# Reading a minibinder interface, mutation by mutation

The target, a DUF3368 domain-containing protein from an Acidimicrobiaceae bacterium: MPTLVFDTGPLGHFARAHRLDVLRVIAAGRAVVIPRPVVEELRRGAHLHRDIGAVLDADWIEHRNIQSDAEAESFGKYAVRLVSGDRNVGEAAVLALAETIRATAVVDDAVAHRLAKRSGVSCIRTLALLVDAARLGALTLDDVSDLADSLIATEYRLPFGPADFAKWATEKNLFTQ

The starting minibinder, 63 residues long: GLTKEEIEKIKKEWANKSWEEMGKEYERLEELAENAKSDDEEDRYSEAAKAIFDGTPEGKKKK

Predicted complex (target, then binder):
Amino acid sequence: MPTLVFDTGPLGHFARAHRLDVLRVIAAGRAVVIPRPVVEELRRGAHLHRDIGAVLDADWIEHRNIQSDAEAESFGKYAVRLVSGDRNVGEAAVLALAETIRATAVVDDAVAHRLAKRSGVSCIRTLALLVDAARLGALTLDDVSDLADSLIATEYRLPFGPADFAKWATEKNLFTQ
Amino acid sequence: GLTKEEIEKIKKEWANKSWEEMGKEYERLEELAENAKSDDEEDRYSEAAKAIFDGTPEGKKKK
């Protein structure tokens, strides 16, 4: 099973929702890694939302630097497309690390996600991880619905509203043969 | 891809839409991006999909 490299947004919202223990279940035994720029973004986010600091305290989330020549070259490639001032540095680092170590990037941002796909970087959105956890029986549909509602309460954006996960999933045929 | 002006227009248009409206449009744009015939067309759809949700948290600015 490939390593997961998470972007800042998903981790921040899980922390604010007090659901990092559930995120560990969703990872399903895969290593969870974040690059140093994501660590720095989370640290800054913790000044606004103290609960985000729990990500930095989680011993099962590995921190990695962008250090090798290959990593730096990859980072430069993605930064040209994604970085604006101080914004989106984490996303560029996530794609670069995932590409370099052949991990799966967990990115929800539409532009970053499409850039990953076009570049041949394995990528998945957080919502797809939730659906997979339900398909594998690691979470019930009610568990996923409750988690999604908790995330929405932190202003996390999903393609459905509160209490609507099951309806949305049915409309998309996500749990039918 | 979209111009900066086009992106800002989308952000303003969608700033006060409901979660359901935004989610439906996001999914529509993502399907269009998936089926795009060129990189430029894909970029335009992906940038629009991003713009639907960029500007979060608009609700927090009203506090």

The site is rich in positive charge. Acidic side chains on the binder's second and third helices pair with target Arg81, Arg114, Lys117, Arg118, Arg125 and Lys172. Target Ala110 and Val111 offer a small nonpolar patch, while binder Trp19, Met22 and Phe53 rest against a target loop around Arg157.

All structures and binding effects here are predicted from computer models, and none is measured. Each mutant is built on the best design so far, the current lead, and compared with it.

## 1. E42W

Binder Glu42, in helix 3, lies against target Arg114 and forms a salt bridge with Arg118. Modelled with the target, the E42W mutant is seemingly a weaker binder. It has no reliable pose, but tryptophan probably costs the charge pair while adding bulk among the arginines. The starting design remains the current lead.

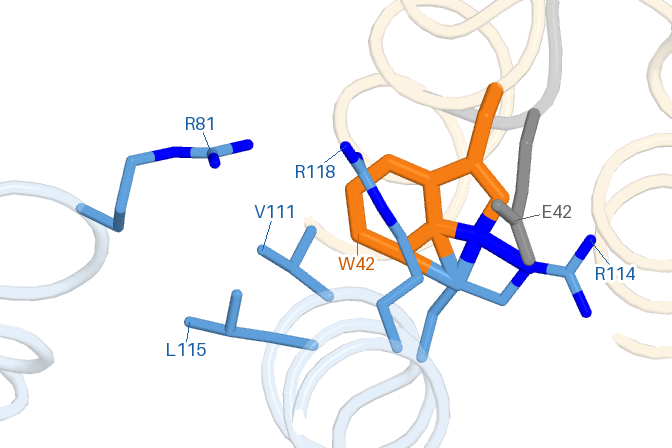
E42W near target Arg114 and Arg118, with the old side chain gray, the new one orange and target residues blue. The close-ups each come from a single predicted structure, whose polar contacts are dashed; the discussion ignores those that don't recur across predictions.

## 2. E34D/S46W

Binder Glu34, in helix 2, pairs with target Arg114 and Lys117, and Ser46, in helix 3, sits against target Val111 and Arg114. Following E34D/S46W, the binder is expected to hold the target less tightly. Its placement is uncertain. Aspartate may fall short of its partners, or tryptophan may crowd the interface. Neither is kept.

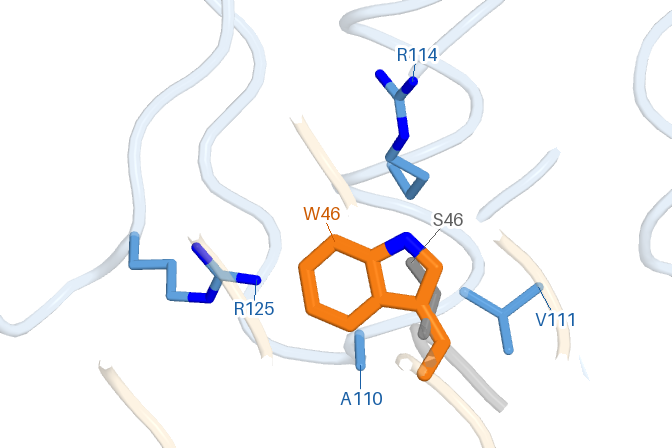
S46W beside target Ala110, Val111 and Arg114.

## 3. K50M/K60Q

In binder helix 3, Lys50 touches target Val111 and forms a salt bridge with Asp109, whereas Lys60 has no steady partner. Think of K50M/K60Q as a predicted downgrade to binding. No dependable complex emerges. Methionine's inability to pair with Asp109 is a plausible cause, though the two mutations cannot be separated.

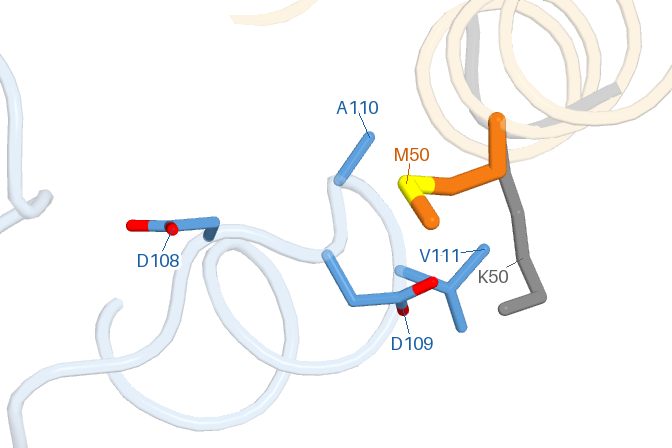
K50M, overlaid on the earlier pose, near target Asp109 and Val111.

## 4. D39N

Binder Asp39, in helix 3, rests on target Arg118 and forms a salt bridge with it. The prediction for D39N on this target: probable improvement.

Asn39 still lies against Arg118, now with a backbone hydrogen bond. Elsewhere, binder Glu47 leaves target Val111, and binder Glu58 loses its salt bridge to target Arg157. These contacts do not readily explain the gain, but they suggest that a neutral polar group suffices here. D39N is carried forward.

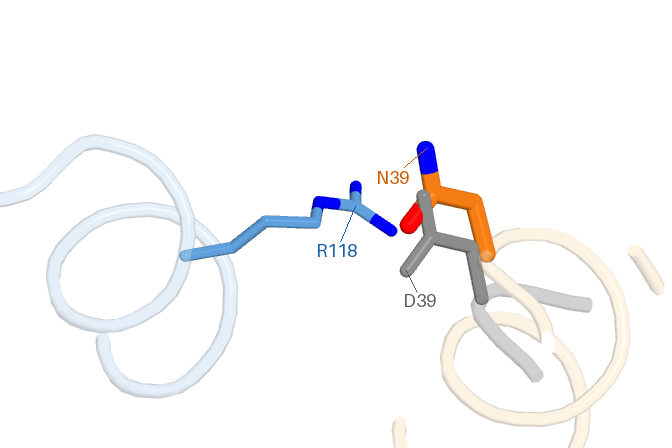
D39N beside target Arg118.

## 5. A33G

Binder Ala33, in helix 2, touches target Arg114. Modelling suggests that with A33G the binder loses much of its affinity. No trustworthy pose is found. Glycine removes a methyl group and favors helices less than alanine, so both packing and helix stability may suffer.

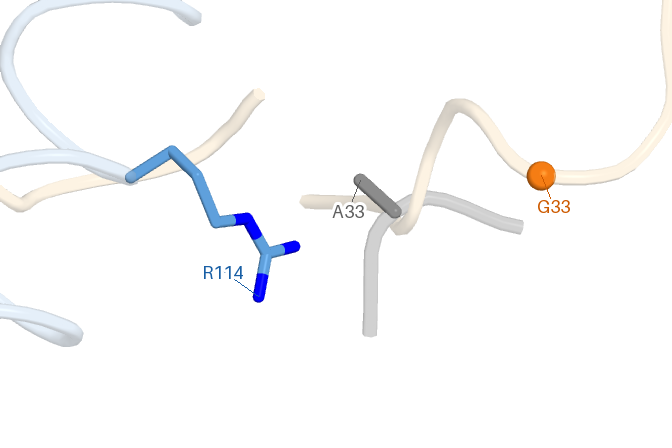
A33G, overlaid on the earlier pose, next to target Arg114.

## 6. D54Y

Binder Asp54, in helix 3, only grazes target Arg157. In the modelled complex, D54Y appears to be a far weaker binder. Its geometry is unresolved, and so slight a contact hardly explains the loss. Perhaps negative charge near the arginine helps, or the ring does not fit.

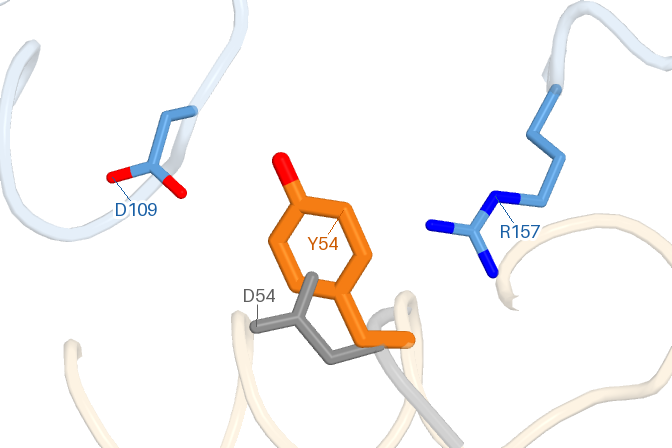
D54Y, overlaid on the earlier pose, near target Asp109 and Arg157.

## 7. E27I/E58Y

Binder Glu27, in helix 2, hydrogen bonds to target Trp168 and pairs with Lys172. Binder Glu58, in helix 3, just brushes target Glu155. After E27I/E58Y, binding is predicted to be much looser, and the binder cannot be placed with confidence. Isoleucine can make neither of Glu27's polar interactions, a likely cost, although Tyr58 may contribute.

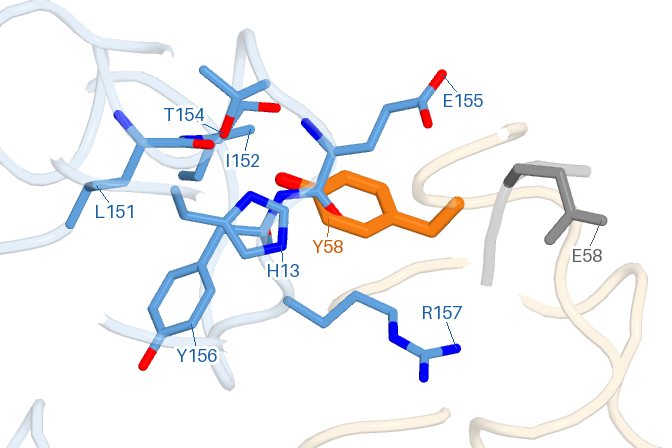
E58Y, overlaid on the earlier pose, near target Glu155, Tyr156 and Arg157.

## 8. E30D/K50L

Binder Glu30, in helix 2, forms salt bridges with target Arg114 and Arg125, plus a backbone hydrogen bond to Arg114. Binder Lys50 meets target Asp109 and Val111. Regard E30D/K50L as a large downgrade in computed binding. Without a credible pose, we can only infer that shortening the acid, removing the lysine's charge, or both disrupts the pairing.

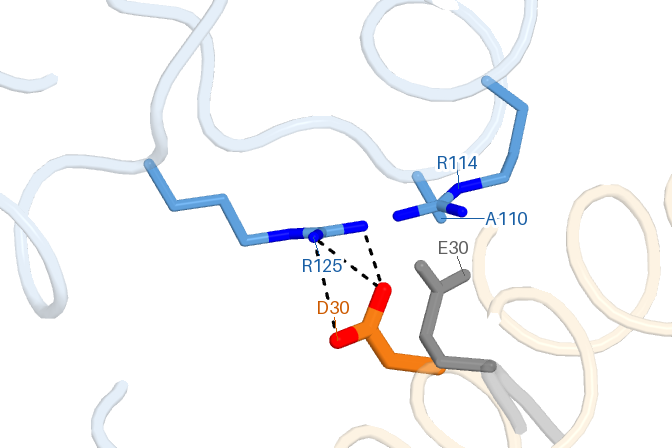
E30D near target Ala110, Arg114 and Arg125.

## 9. S46F

Binder Ser46, tucked against target Val111 and Arg114, now changes alone. S46F on the modelled target: probable impairment, and a severe one. The pose is unreliable, but a site that accommodates serine may lack room for a ring. That would also fit the tryptophan in mutant 2.

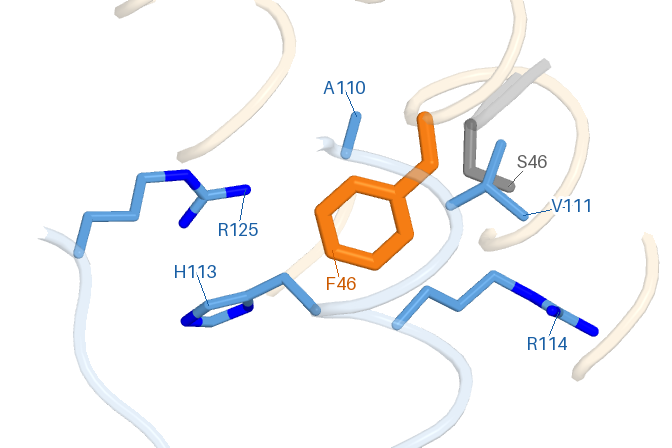
S46F among target Ala110, Val111 and Arg114.

## 10. E34R

This mutation reverses the charge of binder Glu34, the partner of target Arg114 and Lys117. The models indicate that E34R loses affinity for the target. They settle on no clear arrangement, but repulsion between positive side chains is a reasonable explanation.

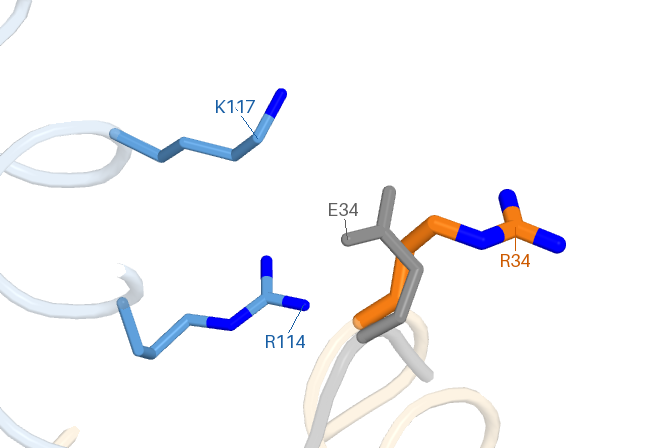
E34R beside target Arg114 and Lys117.

## 11. D43T/S46I

In binder helix 3, Asp43 pairs with target Arg81 and Arg118, and Ser46 contacts target Val111 and Arg114. The D43T/S46I mutant, as modelled, looks like a much weaker binder, with no dependable pose. Threonine removes a charge, isoleucine adds bulk, and both are beta-branched, which helices disfavor. Any of these could matter. The current lead still carries only D39N.

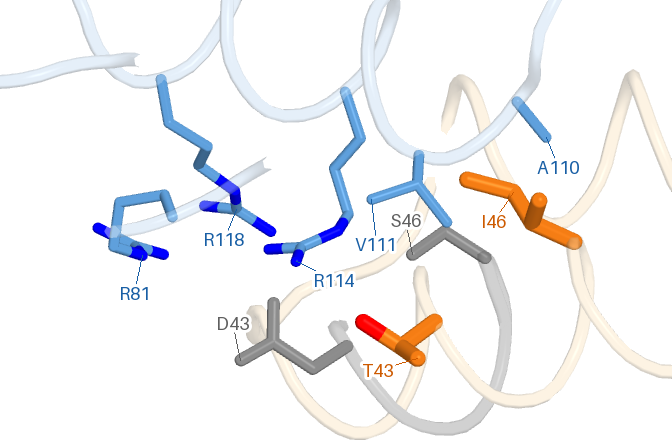
D43T/S46I near target Arg81, Val111, Arg114 and Arg118.

## 12. P57Y

Binder Pro57, in helix 3, makes no lasting contact with the target. Following P57Y, the binder is predicted to bind far more tightly.

Tyr57 lies against target Glu155, Tyr156 and Arg157 and hydrogen bonds to the backbone of Tyr156 and Leu158. The pose shifts: binder Met22 reaches target Pro159 and Phe160, and binder Glu47 regains target Val111, while binder Phe53 loses a backbone hydrogen bond to target Arg157. Tyrosine probably suits this loop because it combines a broad packing surface with a hydroxyl for exposed backbone groups. Removing proline may also relax the helix. The current lead becomes D39N/P57Y.

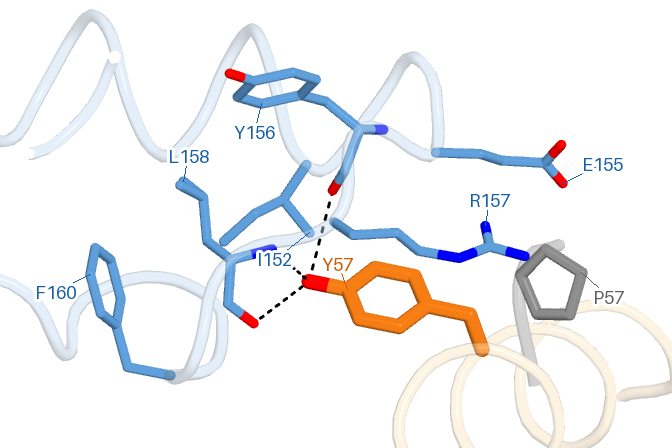
P57Y, with the earlier binder overlaid on the mutant's pose, near target Glu155, Tyr156, Arg157 and Leu158.

## 13. A33G

In this lead, binder Ala33 still rests on target Arg114. Think of A33G here as a major predicted setback for binding. As in mutant 5, the pose is uncertain, and lost packing or a more flexible helix could be responsible.

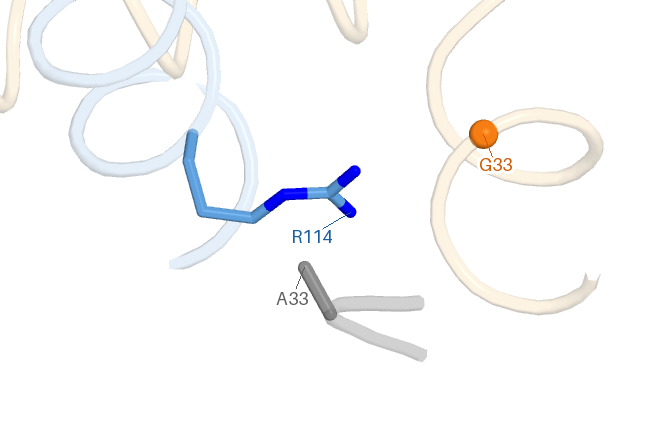
A33G beside target Arg114, with the mutant overlaid on the earlier pose.

## 14. E47K

Binder Glu47, in helix 3, leans on target Val111. The computed verdict on E47K: probable impairment.

Lys47 finds no steady partner. Binder Glu42 and Ser46 gain polar contacts with target Arg114, but binder Ala33 loses its packing there and Glu34 its salt bridge. Binder Tyr26 also leaves target Ala110. Added positive charge may be unwelcome near so basic a surface, and Glu47 stays.

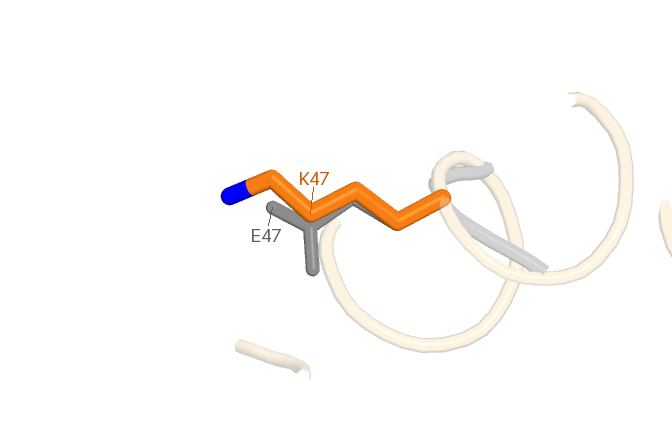
E47K, with the earlier binder overlaid on the mutant's pose and no target residue near enough to draw.

## 15. Y26D/E27D

In binder helix 2, Tyr26 touches target Ala110, and Glu27 now has just its salt bridge to target Lys172. Modelling suggests that with Y26D/E27D the binder roughly retains its affinity.

Asp27 keeps the bridge, while Asp26 only skims target Pro159. Binder Asn39 and Glu42 pick up target Arg81, as binder Ala33 leaves target Arg114 and Glu34 loses its salt bridges. Gains and losses may cancel. The current lead is unchanged.

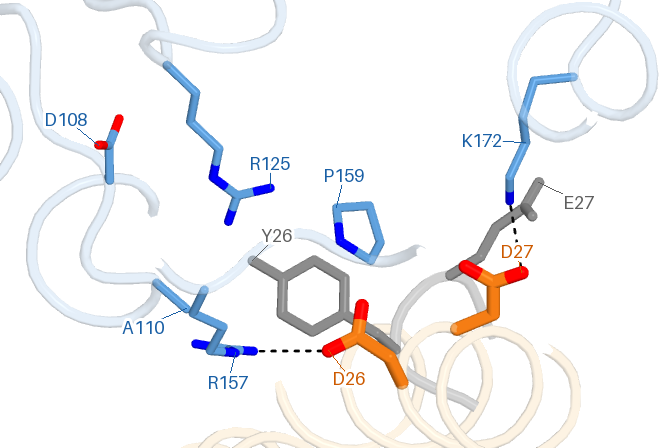
Y26D/E27D near target Ala110, Pro159 and Lys172.

## 16. G23V/E27K

Binder Gly23, in helix 2, scarcely reaches target Pro159, and binder Glu27 pairs with target Lys172. Modelled against the target, G23V/E27K is seemingly a far poorer binder. No convincing pose results. Lys27 would probably repel Lys172, and valine may need space that glycine did not.

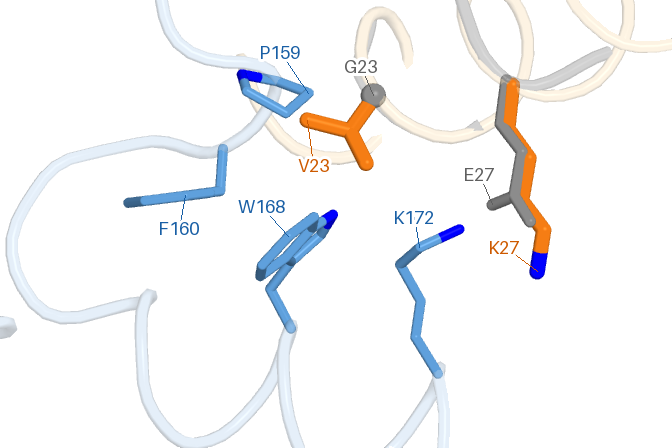
G23V/E27K, overlaid on the earlier pose, near target Pro159, Trp168 and Lys172.

## 17. A33G/F53W

Binder Ala33 contacts target Arg114, and Phe53, in helix 3, lies on target Arg157, Leu158 and Pro159. With A33G/F53W, the binder is expected to grip the target more tightly.

Gly33 hardly touches Arg114. Trp53 spreads over target Ile152, Glu155, Tyr156 and Arg157 and hydrogen bonds to the Leu158 backbone. Binder Tyr26 and Glu27 settle on target Pro159, and Glu27 regains its hydrogen bond to target Trp168. Meanwhile binder Met22 leaves target Pro159 and Phe160, and Tyr26 leaves target Ala110.

Tryptophan's larger ring and NH donor offer a plausible explanation, since A33G alone fares badly in earlier leads. F53W is never tested alone, however, so the gain belongs to the pair. Both join the current lead.

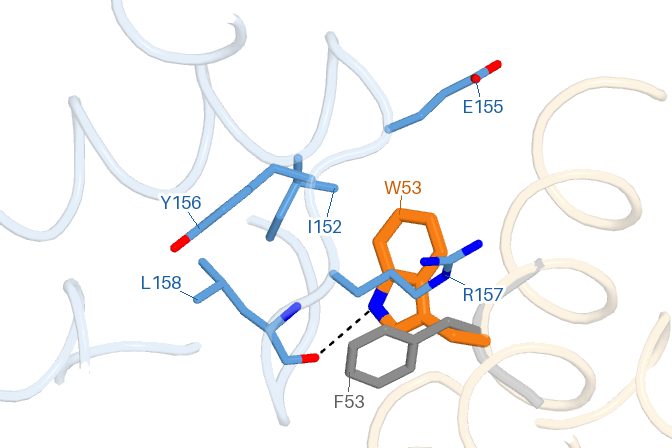
F53W, with the earlier binder overlaid on the mutant's pose, near target Ile152, Tyr156, Arg157 and Leu158.

## 18. E27D

Binder Glu27 now touches target Pro159, hydrogen bonds to Trp168 and pairs with Lys172. Consider E27D a steep downgrade in predicted binding.

Asp27 keeps only the salt bridge. The pose shifts, and despite some new packing, binder Glu20 loses its bridge to target Lys167 and binder Tyr26 leaves Pro159. Glutamate's extra methylene seems necessary to reach all its partners. In mutant 15, where this shortening is tolerated alongside Y26D, there is only the bridge to preserve.

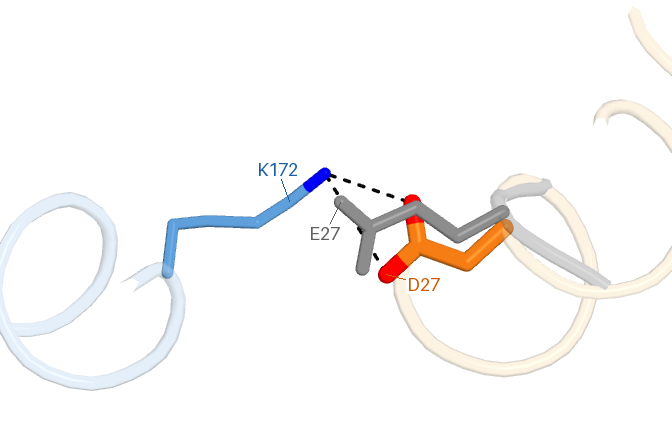
E27D beside target Lys172, with the earlier binder overlaid on the mutant's pose.

## 19. E34V

Binder Glu34 now rests against target Arg114 without a salt bridge. E34V on the target, by prediction: probably a wash. Val34 makes only glancing contact with Arg114, and binder Glu30 gains packing against target Ala110. The negative charge appears dispensable in this lead, although a positive one, as in mutant 10, may still be repelled. Glu34 is retained.

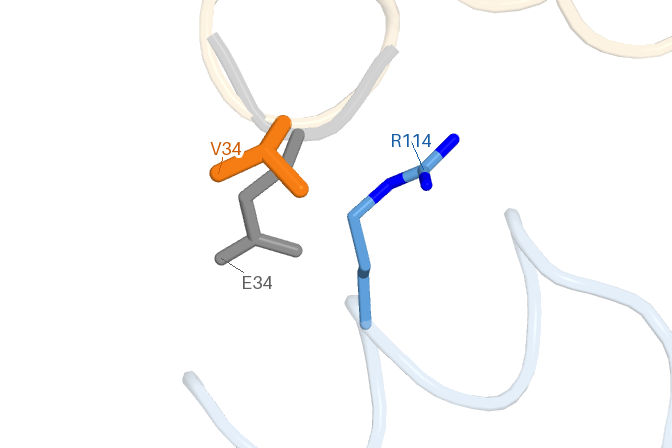
E34V next to target Arg114.

## What this target wants

The best design overall is mutant 17, carrying A33G/D39N/F53W/P57Y. It is predicted to bind far better than the start, with a confidently modelled interface.

Its sequence: GLTKEEIEKIKKEWANKSWEEMGKEYERLEELGENAKSNDEEDRYSEAAKAIWDGTYEGKKKK

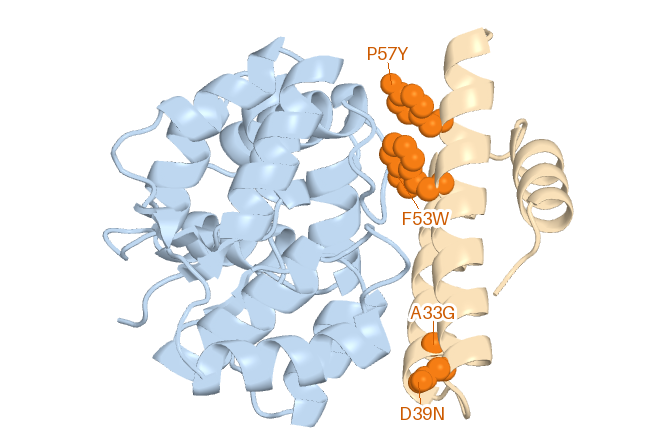
The final complex, with the target pale blue, the binder pale orange and side chains that differ from the start as orange spheres.

The predictions favor aromatic side chains that can also hydrogen bond at binder positions 53 and 57. In the final model, Trp53 and Tyr57 both cover target Ile152 and Glu155, and they bond to the backbones of Leu158 and Ala153, respectively. Binder position 27 favors glutamate, long enough to engage target Pro159, Trp168 and Lys172 together.

Around these, the models favor matched charges. Binder Glu30, Glu42 and Asp43 face the target's arginine cluster, while binder Glu20, Lys50 and Asp54 pair with target Lys167, Asp109 and Arg157, though not all are tested singly. Some positions need no acid: 39 does better with asparagine, and 34 tolerates valine.

The predictions argue against bulky residues at binder positions 42, 46 and 54, and against positive charge at 34, 47 and probably 27. Glycine at 33 is best avoided unless accompanied by Trp53, the only setting in which the models tolerate it.